# Fitting a minibinder to a DUF5615 PIN-like protein

This site on a DUF5615 family PIN-like protein from Hyphomicrobiales posed a mixed chemical problem. A strand offered backbone hydrogen bonds, while the neighbouring helices set nonpolar side chains among charged ones, which a partner could bury only by displacing their water. All structures and binding effects described here were computed, not measured.

Target sequence: MRVLVDAQLPPRLAHRLKELGHDATHVFEPGLATAKDDVIWEQALVRRAALITKDRDFVTLRVAKQSGPQIIWLRLGNCDTNSLIDRITGSLDLVIAAVDRGEGVIEVIPQ

Starting minibinder, 71 residues: QNSSSSVVESLDGGFYVRSRSPRERLEDAWEYVRRKLRDYRRRGRGSRRELRRMLRYHRLLRRNLRILMAQ

Backbone model:
Amino acid sequence: MRVLVDAQLPPRLAHRLKELGHDATHVFEPGLATAKDDVIWEQALVRRAALITKDRDFVTLRVAKQSGPQIIWLRLGNCDTNSLIDRITGSLDLVIAAVDRGEGVIEVIPQ
Amino acid sequence: QNSSSSVVESLDGGFYVRSRSPRERLEDAWEYVRRKLRDYRRRGRGSRRELRRMLRYHRLLRRNLRILMAQ
């Protein structure tokens, strides 16, 4: 799975996904930490990567355009970085299955 | 088959992965943008850039809902 991890999410998420064998890049790595949403969107398209984000504005744009990168939308409460990473990796098979089905928005919600 | 309103199971203590139909996604996004615009109007504050962005999304969503409902 190829993914671009948004600035609001910790770089350790991208590192953990790399350890699990995925092509994961955090936006800090190519120097896009302060890039506008349009630039992040275009980078996800150019890379053919799904965009992992907490930001509902990316989801809204994806739906409004009816096109663009697949959005992995993390609907998380307040949780620490380790808890976040463990929970995402625990659900990763379901996320991958949804990406492979070609779903435009993959919504990840807490139990 | 690419969409579902049902919650997909995850491992214990984890997250659900939820899929929604294209119609459900359009309706959810439409309501979200309407709330944002209502909040900007009621409170008389917010950035002009964000307001313009929400107005653009509102137009796109309205168009796509009209297309969907014409089917």

Each candidate was compared with the template, meaning the best design up to that point. Target residues are labelled as such; all others belong to the binder.

## Candidate 1

The swaps were Asn2 to Ser, Arg18 to Glu, Ala29 to Phe and Tyr57 to Val. Arg18, on the second strand, had formed a salt bridge with target Glu107; the helical Ala29 and Tyr57 had met target Val63 and target Thr60/Leu61, respectively. Modelled in complex, the variant seemed a weaker binder. Phe29 reached target Trp73, but the binder shifted and Glu18 made no lasting contact, plausibly repelled by target Glu107.

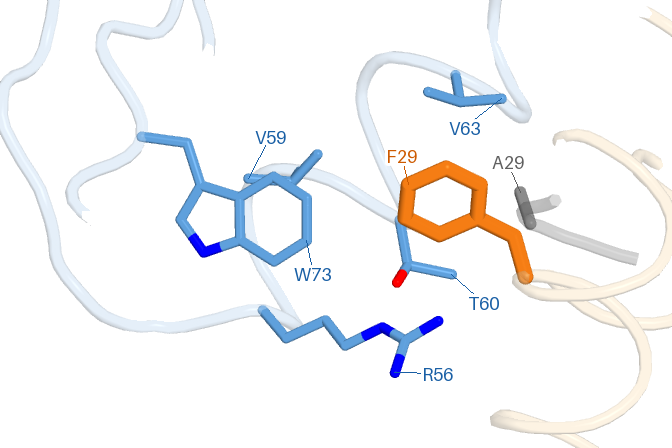
Ala29 to Phe beside target Val59, Thr60, Val63 and Trp73, with the old side chain gray, the new orange and target residues blue. Dashes in these pictures mark polar contacts in a single prediction; the discussion ignores those that don't recur across predictions.

## Candidate 2

Consider Arg18 to Gln, Tyr32 to Glu, Tyr57 to Arg and Leu60 to Ile. Tyr32, on the first helix, had hydrogen-bonded to target Asp57; Leu60, on the second, had rested against target Ala64. Together the swaps tended to worsen predicted binding greatly. No reliable binding geometry emerged, so contacts could not explain the loss.

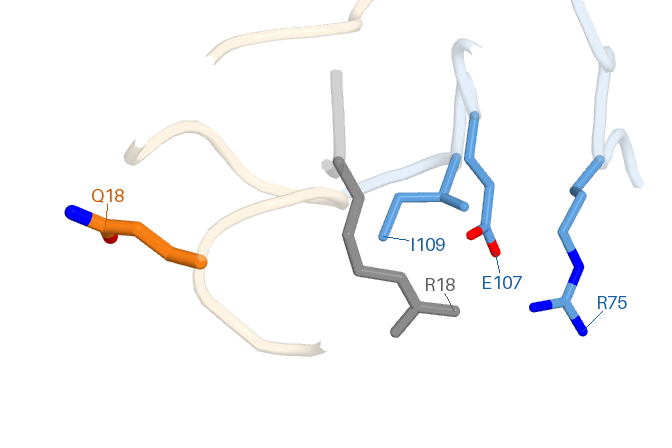
Arg18 to Gln, overlaid on the template's pose, near target Arg75, Glu107 and Ile109.

## Candidate 3

This candidate combined Gln1 to Glu, Tyr32 to Arg, Arg49 to Lys and Leu60 to Val. The Tyr32 ring had lain against target Arg56 and Thr60. The modelled interface was likely far worse than the template's. The binder could not be placed with confidence, leaving repulsion between Arg32 and target Arg56 a conjecture.

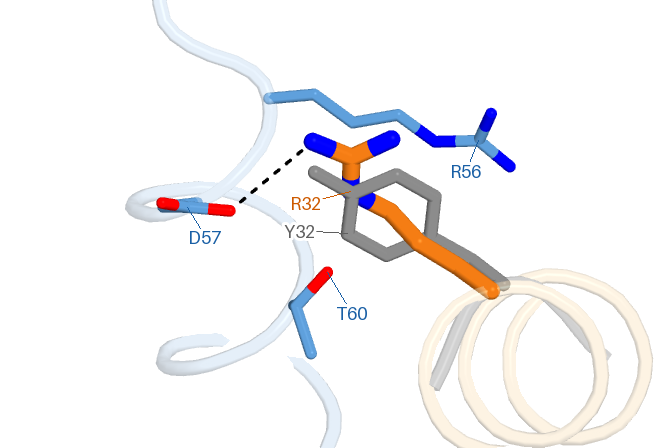
Tyr32 to Arg near target Arg56, Asp57 and Thr60.

## Candidate 4

Gln1 to His accompanied Tyr16 to Trp, Tyr32 to Met and Leu61 to Asp. Tyr16 had paired its backbone with target Ile109, and Leu61 had covered target Val63 and Ala64. The combination appeared severely detrimental to predicted binding. No dependable complex resulted, although a carboxylate would presumably suit that nonpolar patch poorly.

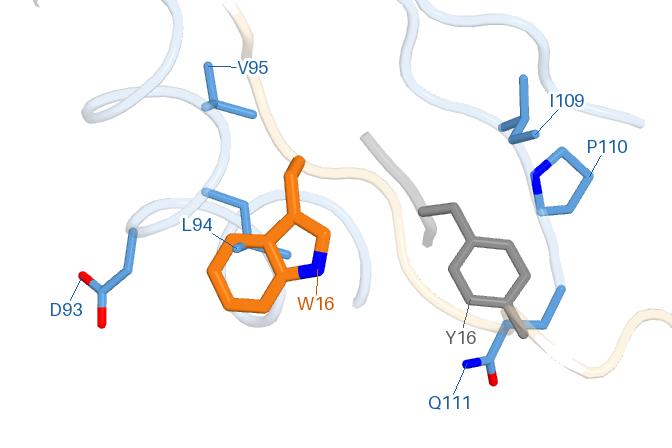
Tyr16 to Trp, overlaid on the template's pose, near target Ile109, Pro110 and Gln111.

## Candidate 5

The swaps were Asp12 to Ala, Ser19 to Val, Arg34 to Leu and Tyr57 to Ile. Ser19 had hydrogen-bonded to target Glu103, and Tyr57 had spanned target Thr60 and Leu61. The computed interaction gained strength, and this candidate became the template. Val19 now lay against target Glu103 and Ile57 against target Leu61. Lys36 gained a salt bridge to target Asp57, while Arg25 lost one to target Glu107. Compact aliphatic packing may have helped, but no swap was isolated.

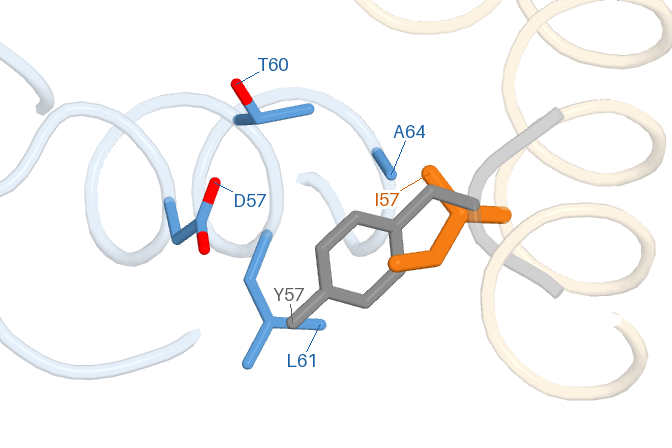
Tyr57 to Ile beside target Thr60, Leu61 and Ala64.

## Candidate 6

Val17 to Leu came with Leu61 to His. Val17 had touched target Leu94, and Leu61 target Val63 and Ala64. In the modelled complex, the variant seemed to bind more weakly. Leu17 added target Val95 and Ile106, while His61 exchanged target Val63 for target Thr60. Poorer nonpolar cover at position 61 may have outweighed the extra strand contacts.

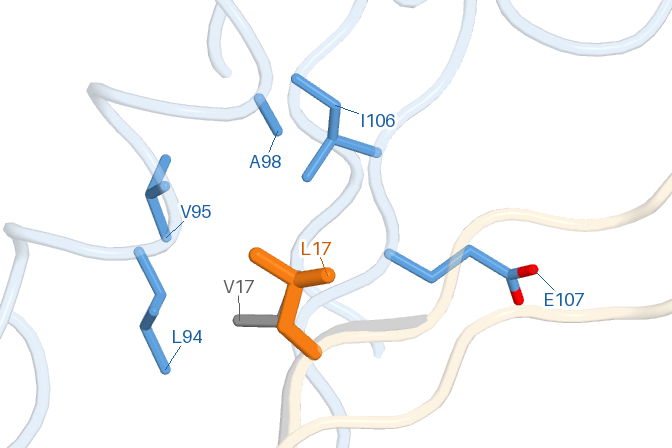
Val17 to Leu among target Leu94, Val95 and Ile106.

## Candidate 7

Take Leu11 to Asn, Arg35 to His, Arg49 to Tyr and Leu61 to Met. The arginines had sat near like charges, target Arg56 and target Lys36, respectively. These swaps tended to weaken predicted binding. Tyr49 settled against target Lys36, but Met61 missed target Val63, and binder Lys36 lost its bridge to target Asp57. Those losses perhaps exceeded any relief from repulsion.

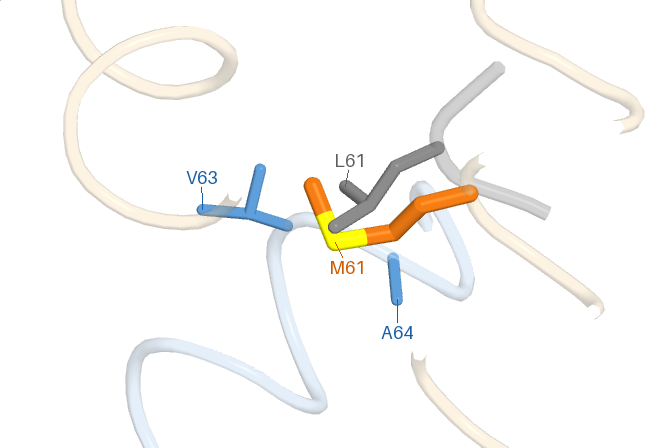
Leu61 to Met beside target Val63 and Ala64.

## Candidate 8

Phe15 to Val was paired with Arg25 to Gln. Phe15 had spread over target Leu84, Arg87, Ile88 and Val108 through Pro110; Arg25 had touched target Val63. The predicted interface was likely better than the template's, and both swaps were carried forward. Val15 retained only target Arg87, Val108 and Ile109, while Gln25 kept target Val63. The contacts did not explain the gain, though valine's preference for strands may have contributed.

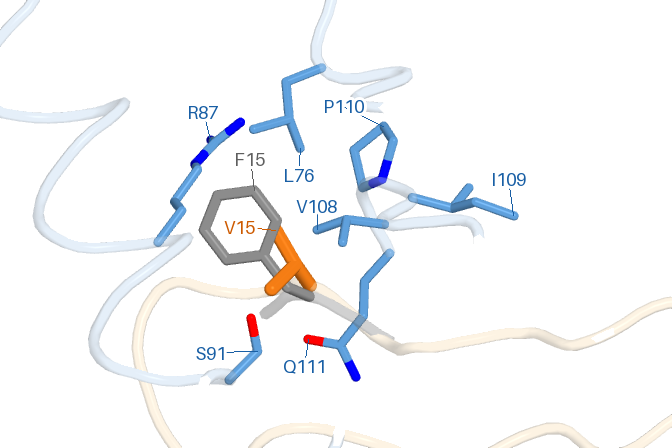
Phe15 to Val near target Arg87, Val108, Ile109 and Pro110.

## Candidate 9

Ala12 to Asp and Arg20 to Lys replaced residues that had only grazed target Gly90 and Glu107, respectively. The pair appeared inconsequential for predicted binding, and the template stayed. Asp12 made no persistent contact, and Lys20 lay near the positive target Arg75. Probably little had depended on either original side chain.

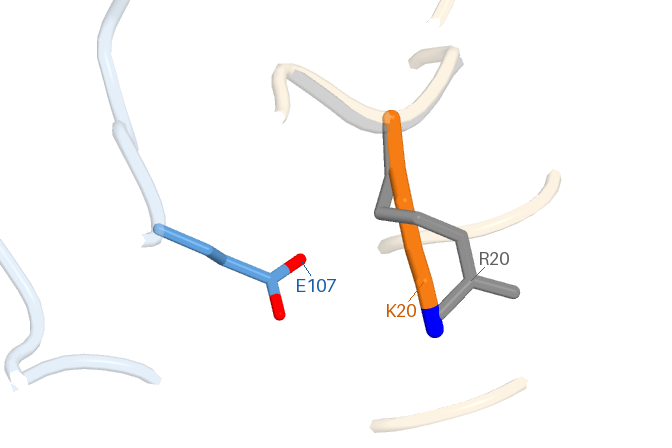
Arg20 to Lys near target Glu107.

## Candidate 10

The swaps were Tyr16 to Asn, Ala29 to Val, Leu60 to Pro and Leu61 to Ala. Tyr16 had lain along target Ile109 through Gln111, and both leucines against target Ala64. The modelled interaction lost much of its strength. Asn16 kept the backbone pairing but covered less, and Asn64 lost its hydrogen bond to target Ala64. Proline, lacking an amide hydrogen, may have distorted the second helix.

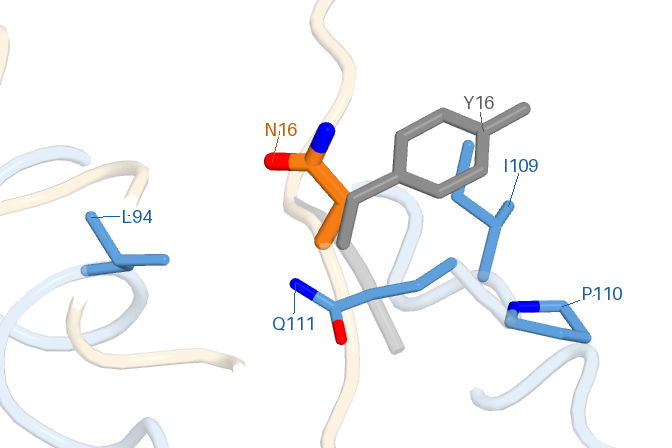
Tyr16 to Asn beside target Ile109, Pro110 and Gln111.

## Candidate 11

Ser10 to Lys joined Leu11 to Ala, Tyr32 to His and Met54 to Trp. Tyr32 had engaged target Arg56, Asp57 and Thr60; Leu11 and Met54 had lacked steady partners. Modelled with the target, the variant seemed a stronger binder and became the template.

His32 preserved the tyrosine's contacts, Trp54 reached target Asp57 and Thr60, and Ala11 met target Ser91. Ala12 gained a backbone hydrogen bond with target Gly90, and salt bridges joined Arg20 to target Glu107 and Asp28 to target Arg56. Plausibly the small alanine let the first strand approach while the indole filled unused space, though their contributions were not separated.

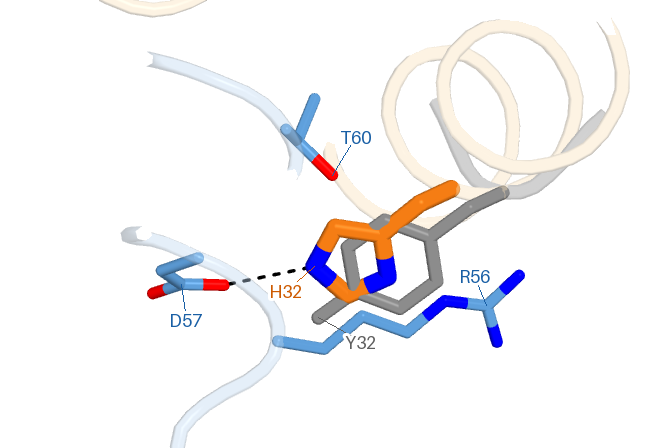
Tyr32 to His beside target Arg56, Asp57 and Thr60.

## Candidate 12

Consider Asp28 to Pro with Arg43 to Asn. Asp28 had held target Arg56 by a salt bridge and a backbone hydrogen bond; Arg43 had no regular partner. The pair tended to worsen computed binding. Pro28 merely brushed target Arg56, and Leu26 left target Val63. The missing charge or a disturbed helix could have been responsible.

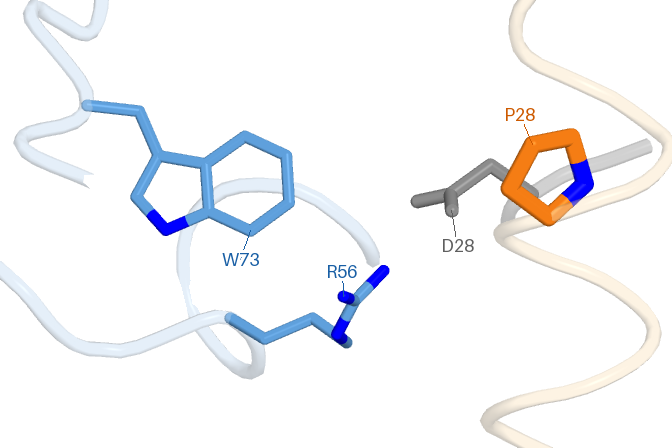
Asp28 to Pro near target Arg56 and Trp73.

## Candidate 13

This candidate carried Arg18 to Lys, His32 to Ala, Lys36 to Ile and Asn64 to His. Arg18 had bridged to target Glu107, His32 and Lys36 had engaged target Asp57, and Asn64 had bonded to the backbone of target Val63 and Ala64. The computed interface was likely poorer than the template's. Lys18 kept its backbone pairing without the salt bridge, and neither Ala32 nor Ile36 bonded to target Asp57. The thinned polar network probably mattered.

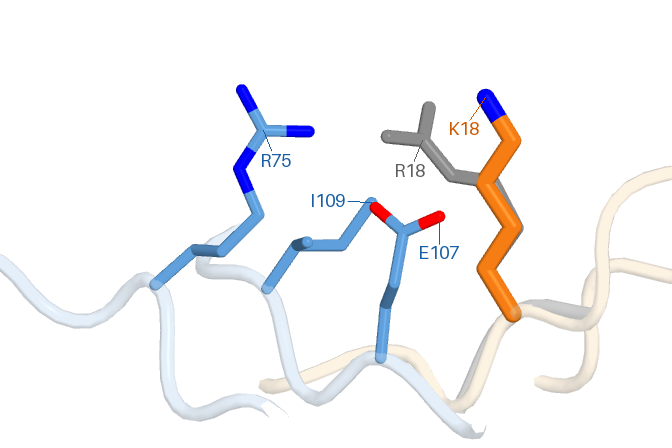
Arg18 to Lys near target Arg75, Glu107 and Ile109.

## Candidate 14

Ser6 to Gly and Val33 to Ala altered residues without lasting target contacts. The swaps appeared neutral for predicted binding and were not retained. Ala33 just skimmed target Thr60 and Gly6 remained unengaged, suggesting that both positions were peripheral.

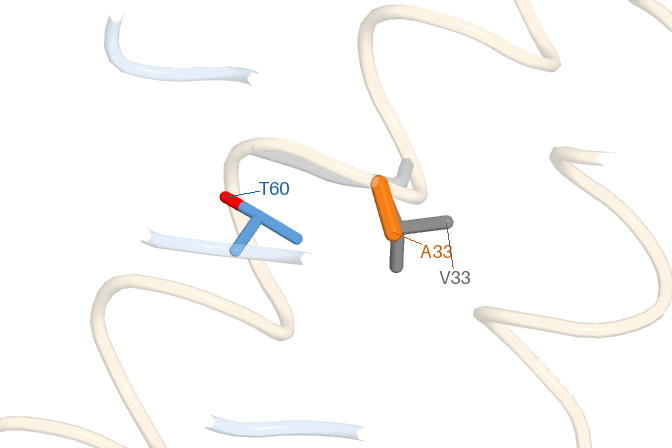
Val33 to Ala near target Thr60.

## Candidate 15

The swaps were Ala12 to Pro, Tyr16 to Ala, Leu26 to Trp and Arg53 to Phe. The old residues had engaged target Gly90, Ile109, Val63 and Asp38, respectively. The modelled interaction kept about the same strength, and the template stood. Pro12 lost its backbone bond, whereas Ala16 kept its own. Phe53 traded a salt bridge for contact with target Leu61, so new packing may have offset the losses.

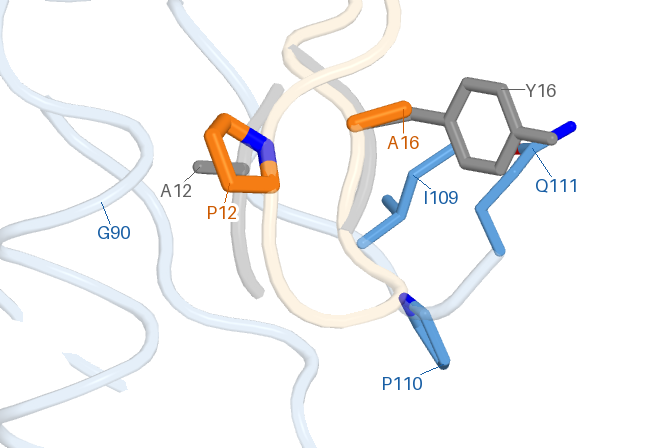
Tyr16 to Ala and Ala12 to Pro near target Gly90, Ile109 and Gln111.

## Candidate 16

Gly14 to Lys accompanied Asp28 to Tyr, Glu31 to Arg and Leu60 to Ala. Asp28 had paired with target Arg56, which Glu31 had touched lightly. The modelled variant seemed a weaker binder than the template. Tyr28 hydrogen-bonded to target Arg56 and reached target Val59 and Trp73, but Arg31 found no steady partner. Added packing apparently failed to compensate, perhaps because two acids near that arginine were gone.

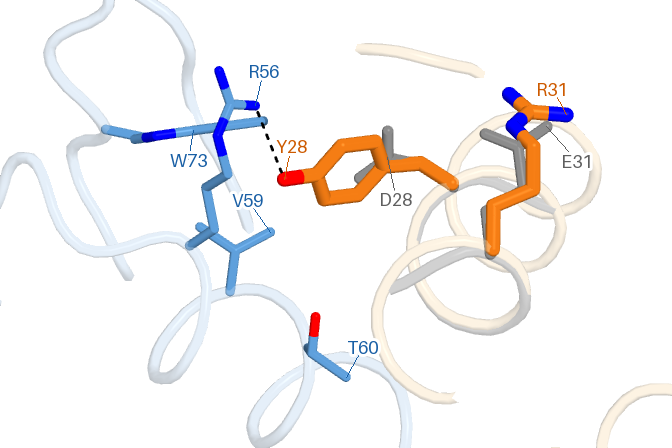
Asp28 to Tyr and Glu31 to Arg near target Arg56, Val59 and Trp73.

## Candidate 17

Take Ala11 to Ile, Arg18 to Met, Ala29 to Pro and Leu61 to Ala. Ala11 had met target Ser91, Arg18 target Glu107, and both Ala29 and Leu61 target Val63. The set tended to weaken predicted binding sharply. Ile11 touched more surface, but Ala12 lost its bond to target Gly90. Met18 could form no salt bridge, and Pro29 and Ala61 missed target Val63. Damage in several places probably accumulated.

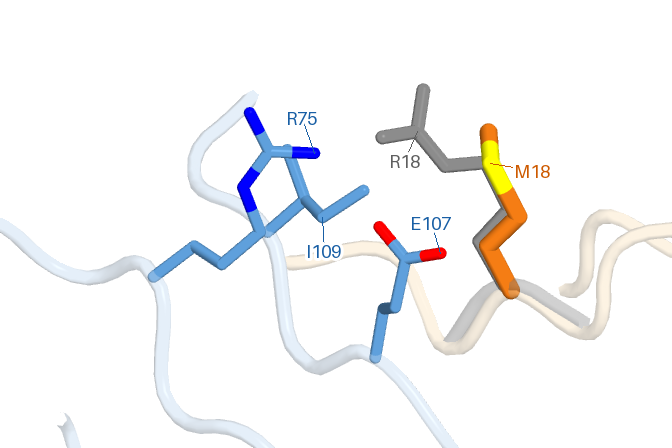
Arg18 to Met near target Arg75, Glu107 and Ile109.

## What the target asked of a binder

Candidate 11, which inherited the swaps of candidates 5 and 8, was best overall. Its interface was confidently modelled, and its predicted binding far surpassed that of the start.

Final sequence: QNSSSSVVEKAAGGVYVRVRSPREQLEDAWEHVLRKLRDYRRRGRGSRRELRRWLRIHRLLRRNLRILMAQ

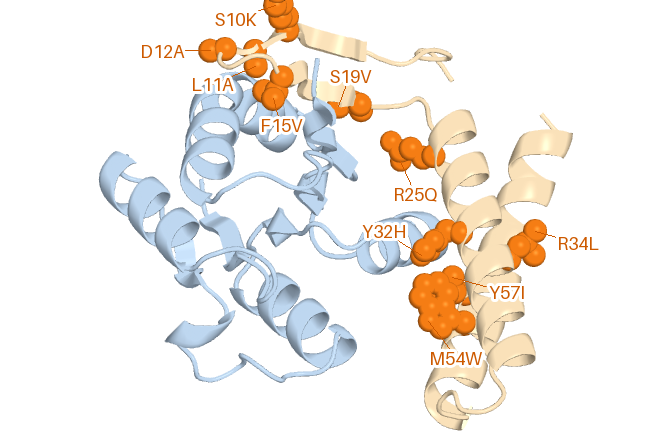
The final complex, with the target pale blue, the binder pale orange and side chains differing from the start as orange spheres.

The predictions favored backbone pairing of positions 16 and 18 with target Ile109 and Glu107. Among the residues tried at 18, only arginine added a salt bridge. Compact nonpolar residues suited the strands: Ala11 at target Ser91, Val15 at target Val108 and Val17 at target Leu94.

On the helices, they favored Asp28 opposite target Arg56, with Lys36 and a hydrogen-bonding ring at 32 facing target Asp57. Trp54, Ile57, Leu60 and Leu61 covered target Thr60, Leu61, Val63 and Ala64, and Asn64 bonded to the adjoining backbone.

They disfavored helical prolines, loss of these charge pairs and replacement of Leu60 or Leu61, and extra contact alone did not ensure a gain. Because the swaps always came in groups, each of these preferences remained an inference.